Scientist: The target is the outer-membrane lipoprotein carrier protein of Gammaproteobacteria: MAQEMLSLIKKNSFYIFLIFILFSHCNNISSNEFSYRDFLNNLSSFKSKFKQNLFDKEGNLIQKSYGFINYKKSKKFKIEYIMPNKITIISDGDFITSYDHELSQAIISSLDKSNAFLVYLTDNEYIENNFNYKITAKPEYLKIHFKHKENAVTSGLNSFFLKIKDYNILQISFINDIDQEVVMDISNFERNVSIKDSNFKFKIPNNADVLLNN

The starting design is a 91-residue minibinder: MFELGGWLVFPISREPVDAPVPEDPDLFFPRYRRPARFRMKIALPPANPKEPESEPFRFTVYAPSEEEAERKAEEDLEFAIRYLDKKLADE

The predicted pose of the binder on its target:
Amino acid sequence: MAQEMLSLIKKNSFYIFLIFILFSHCNNISSNEFSYRDFLNNLSSFKSKFKQNLFDKEGNLIQKSYGFINYKKSKKFKIEYIMPNKITIISDGDFITSYDHELSQAIISSLDKSNAFLVYLTDNEYIENNFNYKITAKPEYLKIHFKHKENAVTSGLNSFFLKIKDYNILQISFINDIDQEVVMDISNFERNVSIKDSNFKFKIPNNADVLLNN
Amino acid sequence: MFELGGWLVFPISREPVDAPVPEDPDLFFPRYRRPARFRMKIALPPANPKEPESEPFRFTVYAPSEEEAERKAEEDLEFAIRYLDKKLADE
């Protein structure tokens, strides 16, 4: 009786020690292996604020913007620009509608022909088929440089950059096809929050000027 | 009025314009690469035939000429139908 209880106590202490070792070992392995595929696979949704700076090819700041991003898998997103112009950009998973509230103008594009950065960023298959990437550890974040495998001249980006800390996106940056630099600083990143599908529906006002970017 | 892909298309307006419009718009920062000289507005029947009082879907074509506006409207018709089909499926 007492020897069996002592054996059980020692056995339980051994298991507790093993669990601690395994937990420490798994944490070390996990902290050494960042995978963008796994990051996206574990990102079902997010909400954030952003500030955006647009620079011309001479490096002059030509516009500052701010707003909100909502994202939900697969390929549903809403980007709301508040200043300098109120613009709503919504993807329903197949089409992107960009609505300028001040001009009462909507532009509708298909996702596969869109220059919207979130379309590419959130697609593991597209990224793996079209980009190589290099991760550089910095003191406060991981910097990821995505570079296109080919000189793609017909559509898309040749490269883009992410800054990520603790699985939060801090910054997205790229140079567009007319050599303007776009830098989006992300704040209040809320991972995997519940977002209703109704947030990604947009009814174009009846009096809007509707253009199709086919 | 003309037919596009089995649809009876009725232009709401056909008029010259003299204004810059996006030829290849950036979703966030429109770029005006050439001025448009002609504007055509197209109306399609309501997507849901069970709601005949719903508003027709309207879209606008800007182009350098009337001939180019008609060509673009014809090219865009399939896109417009796919968009309406998606909107109907999501209701």
């Amino acid at each position: 009786m007492a020897q069996e209880m002592l054996s059980l106590i020692k056995k339980n202490s051994f298991y507790i020690f093993l669990i601690f070792i395994l937990f420490s070992h798994c944490n070390n392995i996990s902290s050494n292996e960042f995978s963008y595929r796994d990051f996206l696979n574990n990102l079902s949704s997010f909400k954030s604020k952003f500030k955006q700076n647009l620079f011309d090819k001479e490096g002059n700041l030509i516009q500052k913007s701010y707003g909100f991003i909502n994202y939900k898998k697969s390929k549903k997103f809403k980007i709301e620009y508040i200043m300098p112009n109120k613009i709503t950009i919504i993807s329903d998973g197949d089409f992107i509608t960009s609505y300028d509230h001040e001009l009462s103008q909507a532009i509708i594009s298909s996702l596969d022909k869109s220059n919207a950065f979130l379309v590419y960023l959130t697609d593991n298959e597209y990224i793996e088929n079209n980009f190589n990437y290099k991760i550089t550890a910095k003191p406060e974040y991981l910097k990821i440089h995505f570079k296109h495998k080919e000189n793609a001249v017909t559509s898309g980006l040749n490269s883009f950059f992410l800054k990520i800390k603790d699985y939060n996106i801090l910054q997205i940056s790229f140079i567009n096809d007319i050599d303007q630099e776009v830098v989006m600083d992300i704040s209040n990143f809320e991972r995997n929050v519940s977002i209703k599908d109704s947030n990604f529906k947009f009814k174009i006002p009846n009096n809007a000027d509707v253009l199709l970017n086919n | 009025m003309f037919e596009l892909g089995g649809w009876l298309v009725f232009p709401i307006s056909r008029e010259p314009v003299d204004a810059p419009v996006p030829e290849d718009p950036d979703l966030f920062f429109p770029r005006y690469r050439r001025p448009a000289r002609f504007r055509m507005k197209i109306a399609l029947p309501p997507a849901n035939p069970k709601e005949p009082e719903s508003e027709p879907f309207r879209f606008t074509v800007y182009a350098p000429s009337e001939e180019e506006a008609e060509r673009k409207a014809e090219e865009d018709l399939e896109f417009a139908i796919r968009y309406l089909d998606k909107k109907l499926a999501d209701e």

How does it sit?

Colleague: Every structure and outcome here is computed, with nothing measured experimentally. The binder strand carrying Thr60 pairs with the target's backbone at Val210. The binder's helix lays Phe79 and Tyr83 on target Phe95 and Ile108, while its Phe28 reaches target Ile79, Tyr81 and Ile89.

Scientist: What about F79Y with Y83W, at those helix positions?

Colleague: That mutant is computed to be unfavorable. Both rings keep their partners, Tyr79 adds a hydrogen bond to target Ser110's backbone, and Trp83 reaches target Ile204. Extra bulk or polarity may suit this greasy patch poorly.

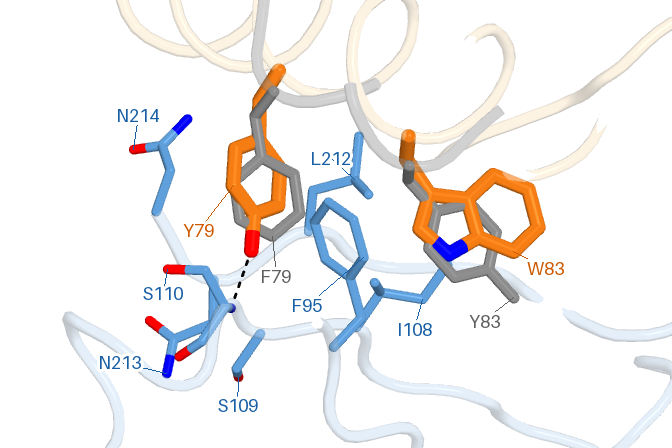
F79Y and Y83W near target Phe95, Ile108 and Ser110, with old side chains gray, new ones orange and target residues blue. Here and below, any dashes link polar atoms that lie close in one sampled model; the text counts only contacts that most of the models share.

Scientist: And R31L with K72E? Arg31 forms a salt bridge with target Asp177, and Lys72 hydrogen-bonds to target Leu212's backbone.

Colleague: The computed effect is neutral, so the starting design stays. Both interactions disappear, suggesting neither is essential.

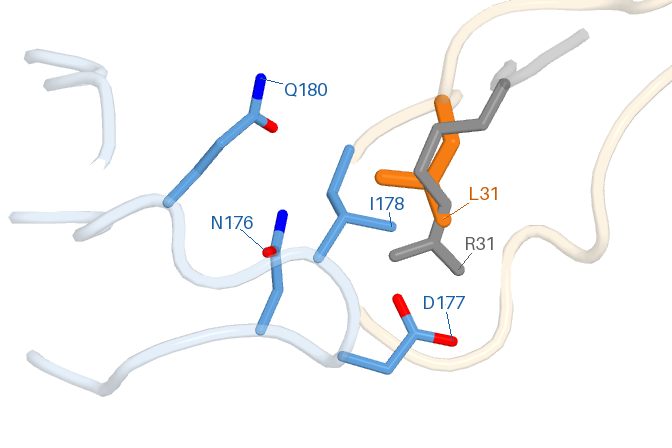
R31L near target Asp177 and Gln180, with the old binder laid onto the new pose.

Scientist: D76N with K87R? Asp76 rests against target Leu212, and Lys87 grazes target Phe202.

Colleague: No real change is predicted. The binder shifts, but Asn76 keeps the same partner and Arg87 remains peripheral.

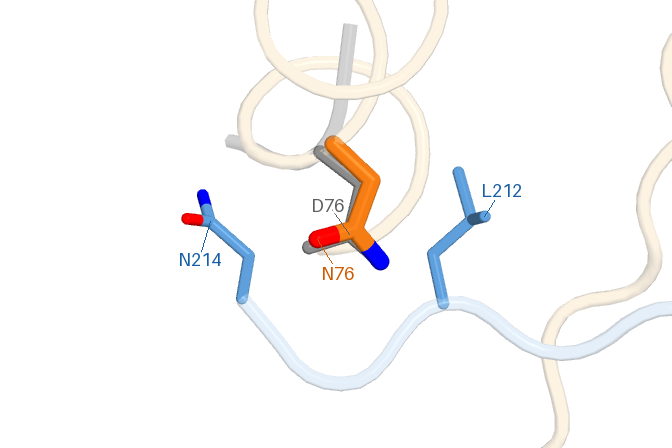
D76N beside target Leu212 and Asn214.

Scientist: How about F29W with F59L? Phe29 touches target Gln52, Leu54 and Gln63, and Phe59 covers target Val210 and Leu212.

Colleague: This is computed to be about even. Trp29 moves to target Phe174, Asn176 and Val182, while Leu59 keeps only Leu212. Gains and losses may cancel.

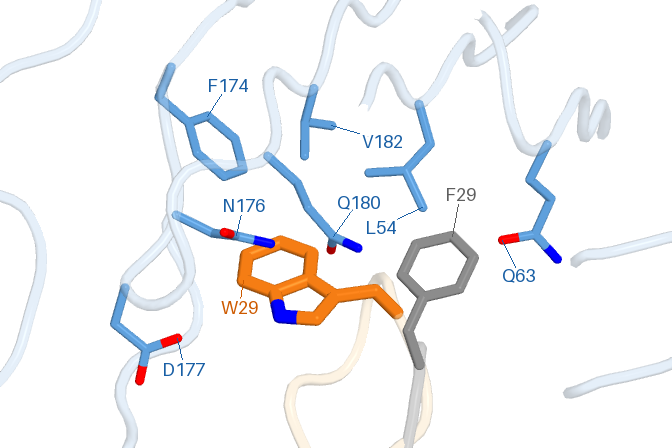
F29W among target Leu54, Phe174, Asn176 and Val182.

Scientist: What if that same Phe59 takes F59M, alongside E75G? Glu75's backbone hydrogen-bonds to target Asn214.

Colleague: The pair is computed to be favorable and becomes the best design so far, the base for what follows. The binder repositions, Met59 lies against target Leu212, and Gly75 retains the bond, which needs no side chain. Added flexibility might help the fit, though neither swap is isolated.

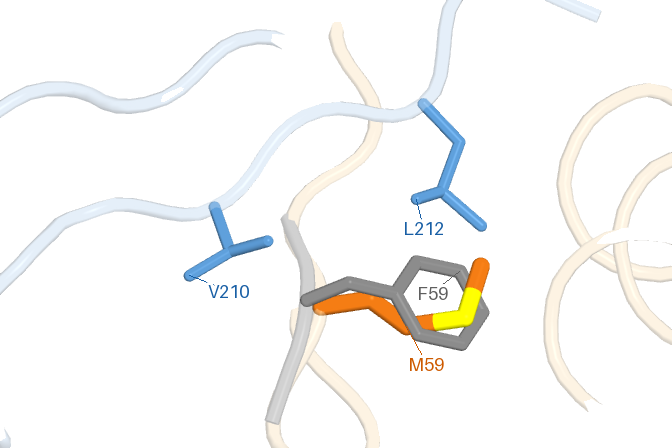
F59M beside target Val210 and Leu212.

Scientist: Then R31F with Y62Q? Arg31 now has no stable partner, while Tyr62 hydrogen-bonds to target Asp209 and leans on Leu211.

Colleague: Together they are computed to be unfavorable. Phe31 finds target Ile107, and Gln62 keeps Leu211 but loses the bond. Glutamine may cover that strand less well than a ring.

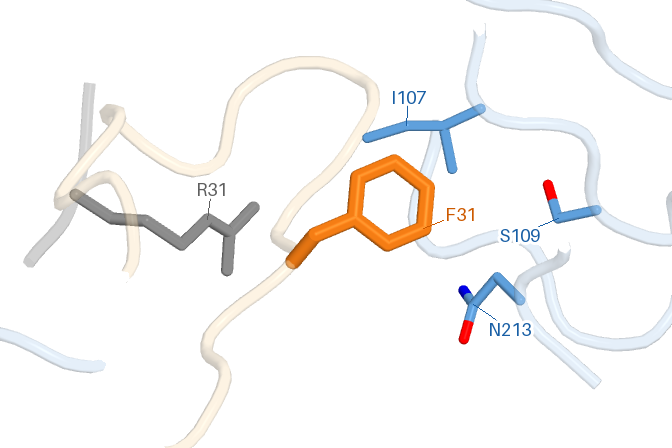
R31F near target Ile107, with the old binder overlaid on the new pose.

Scientist: F57L with K72F? Phe57 touches target Val210, and Lys72 still bonds to target Leu212's backbone.

Colleague: The prediction is unfavorable. Leu57 keeps its partner, Phe72 finds none, and binder Tyr62 loses its hydrogen bond. Losing Lys72's bond is tolerated in the K72E mutant, so that alone is an unlikely explanation.

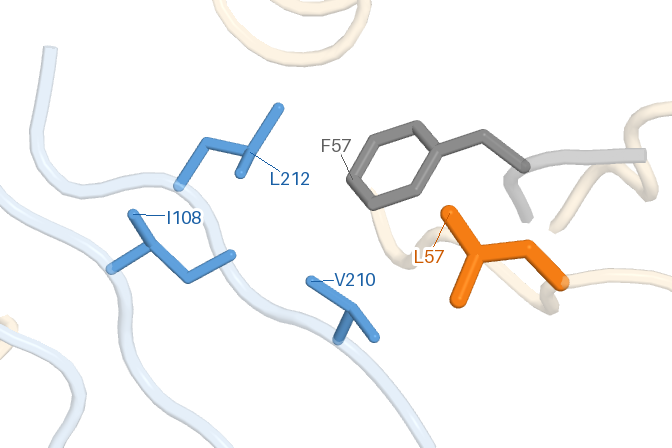
F57L near target Ile108, Val210 and Leu212.

Scientist: What of F28W with F29Y? In this pose Phe28 only brushes target Gln52, and Phe29 meets target Leu54 and Asn176.

Colleague: They are computed to be neutral. Tyr29 keeps those partners, while Trp28 bonds through its backbone to target Gln52 and contacts Ile79, Phe117 and Met184. Why that brings no gain is unclear.

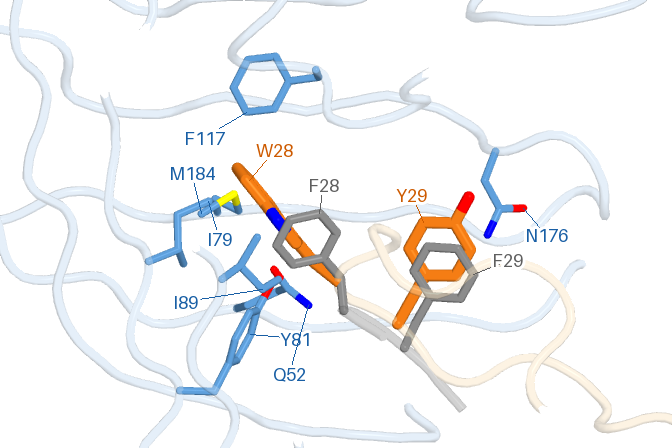
F28W and F29Y among target Gln52, Ile79, Phe117 and Asn176.

Scientist: P30A with K41I? Pro30 sits against target Leu54, and Lys41 skims target Asp209.

Colleague: This mutant is computed to be unfavorable. Neither new residue holds a contact. Proline's packing or rigidity may matter, as may lysine's charge near an aspartate.

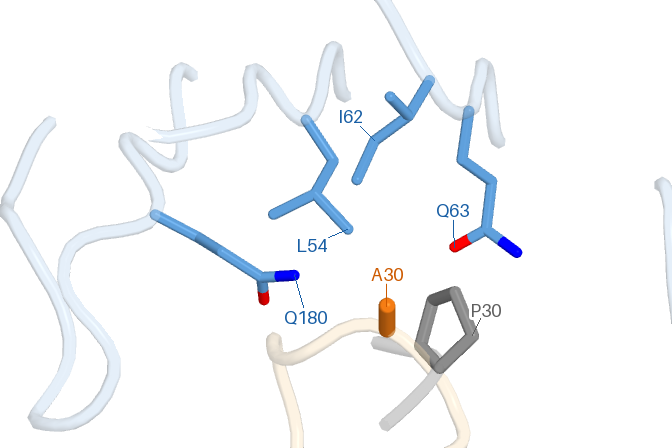
P30A near target Leu54 and Gln63.

Scientist: And D24I with P25G? Asp24 lightly touches target Ile107 and Asn213, as Pro25 does target Ser98 and Ile107.

Colleague: Computed to be favorable, both swaps join the best design so far. The pose changes: Ile24 settles against target Ile107 and Asn213, Gly25 grazes target Asp177, and binder Leu27 gains target Phe117. Hydrophobic packing and a freer backbone could both contribute.

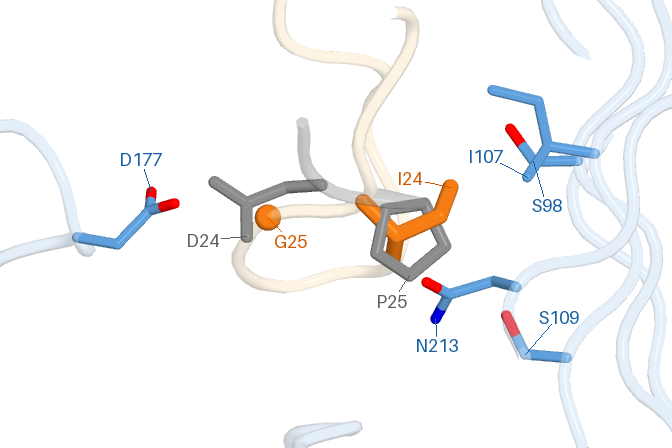
D24I and P25G near target Ile107, Asp177 and Asn213.

Scientist: E55H with Y62L? Glu55 lies against target Asn206, and Tyr62 against target Leu211.

Colleague: The computed result is unfavorable. His55 adds a hydrogen bond to its partner and Leu62 keeps its contact, so these interactions don't explain it. As with Y62Q, the missing ring is a suspect.

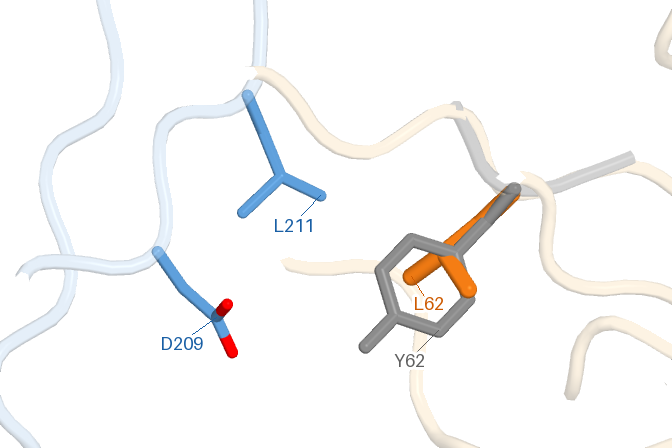
Y62L beside target Asp209 and Leu211.

Scientist: What happens with A80Q and Y83F? Ala80 just reaches target Leu212, and Tyr83 covers target Phe95 and Ile108.

Colleague: They are computed to be strongly unfavorable. No reliable arrangement of the complex emerges, so new contacts can't be read. Glutamine might crowd the helix face, or the tyrosine hydroxyl might matter.

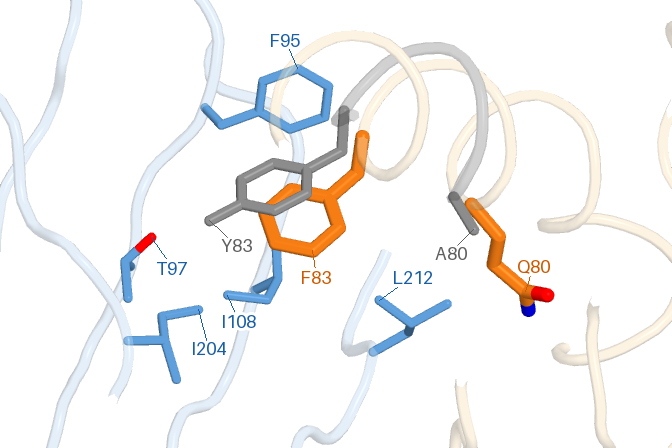
Y83F and A80Q with target Phe95, Ile108 and Leu212.

Scientist: E55T with F79Y? Glu55 touches target Asn206, while Phe79 spans target Phe95, Ile108, Ser109, Ser110, Leu212 and Asn214.

Colleague: Here the prediction is strongly unfavorable. Thr55 hardly reaches its partner, and Tyr79 bonds to target Ser110's backbone but loses Ile108. Both F79Y mutants fare poorly, hinting that the hydroxyl costs more than its bond returns.

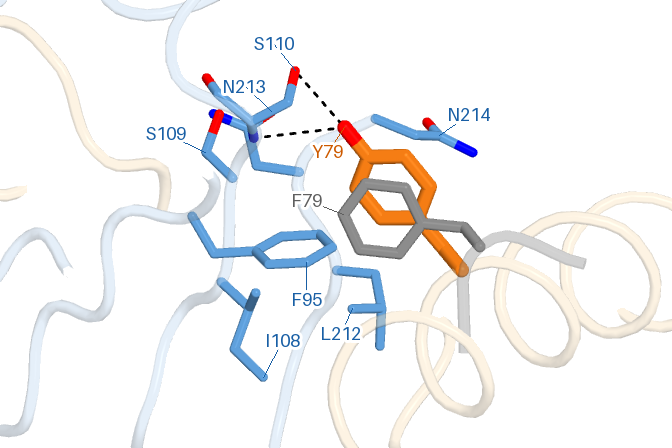
F79Y among target Phe95, Ile108, Ser110 and Leu212.

Scientist: How about E55D, at that same position, with K86Y? Lys86 touches target Asp92 and Phe95 and forms a salt bridge with Asp94.

Colleague: That is computed to be unfavorable. Asp55 hydrogen-bonds to target Asn206, and Tyr86 to both target aspartates. A neutral hydroxyl probably substitutes poorly for positive charge there.

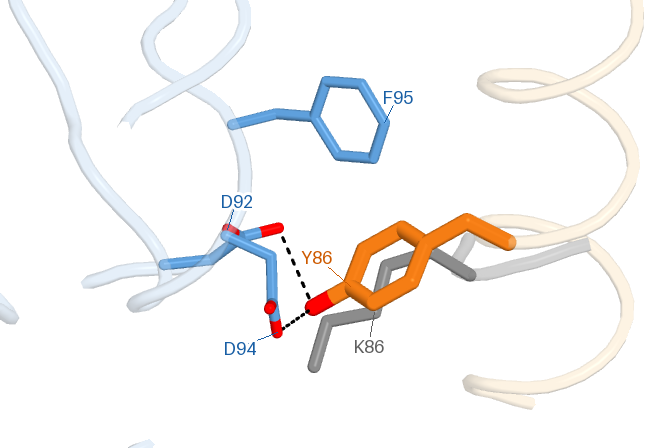
K86Y beside target Asp92, Asp94 and Phe95.

Scientist: P22Q with E55Q? Pro22 rests on target Gln105 and Leu211, and Glu55 on target Asn206.

Colleague: These are computed to make little difference. The binder shifts, and Gln22 hydrogen-bonds to target Ser98 and Gln105 while Gln55 disengages, perhaps an even trade.

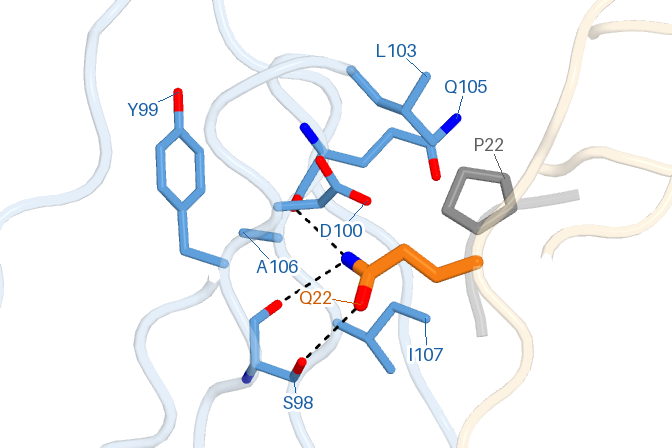
P22Q near target Ser98, Gln105 and Ile107, with the old binder superposed on the new pose.

Scientist: And M59Q with K86M? Met59 contacts target Leu212, and Lys86 has its bridge to target Asp94.

Colleague: The combination is computed to be unfavorable. Gln59 keeps the contact, setting a polar group against leucine. Met86 touches target Asp94 and Phe95 without a salt bridge, a loss shared with K86Y and a plausible cause.

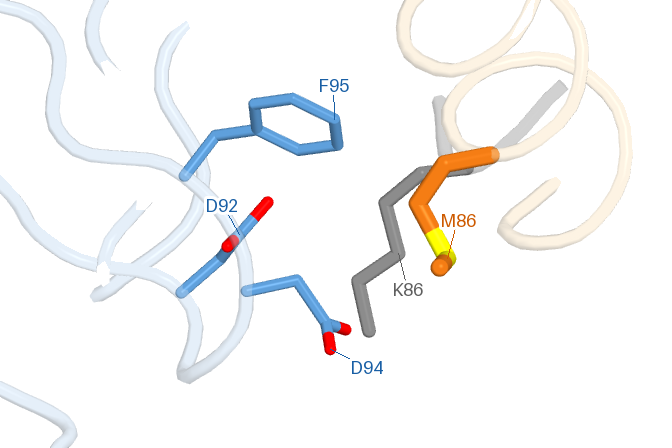
K86M beside target Asp92, Asp94 and Phe95.

Scientist: What about L27D with T60S? Leu27 touches target Phe117 and Phe174. Thr60 contacts and hydrogen-bonds to target Asp209, besides pairing with Val210.

Colleague: This mutant is computed to be favorable, and both swaps are kept. Ser60 preserves the hydrogen bonds. Asp27 stays on target Phe174 and bonds to Asn176, despite Asp177's like charge nearby. Binder Phe28 gains target Ile79, Phe117 and Leu118, so the benefit may come indirectly, through better burial of that ring.

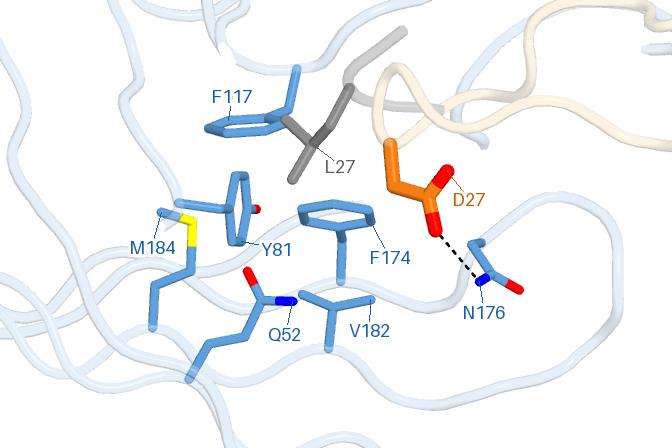
L27D near target Phe117, Phe174 and Asn176.

Scientist: Which design is best overall?

Colleague: That one, carrying D24I, P25G, L27D, F59M, T60S and E75G. It is computed to be far more favorable than the start, with a confidently predicted interface: MFELGGWLVFPISREPVDAPVPEIGDDFFPRYRRPARFRMKIALPPANPKEPESEPFRMSVYAPSEEEAERKAEGDLEFAIRYLDKKLADE

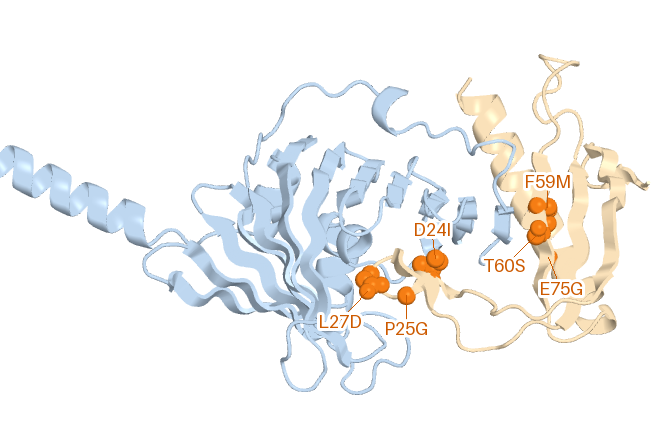
The final complex, with the target pale blue, the binder pale orange and side chains that differ from the start as orange spheres.

Scientist: So what does this target want from a binder?

Colleague: The swaps come in pairs, so single-position lessons are inferences. The predictions favor hydrophobic side chains on the target's hydrophobic patches: Phe28 among target Ile79, Ile89 and Phe117, Ile24 on target Ile107, Met59 on target Leu212, and Phe79 and Tyr83 over target Phe95 and Ile108.

They also favor strand pairing with a small hydroxyl side chain at binder position 60, Tyr62 along target Asp209 and Leu211, and positive Lys86 beside target Asp94. Binder Asp27, Gly25 and Gly75 each accompany a predicted gain.

On the binder, they argue against tyrosine at 79, removing the ring at 62 or the charge at 86, and disturbing Ala80 and Tyr83 together. An added hydrogen bond alone is no sign of stronger predicted binding.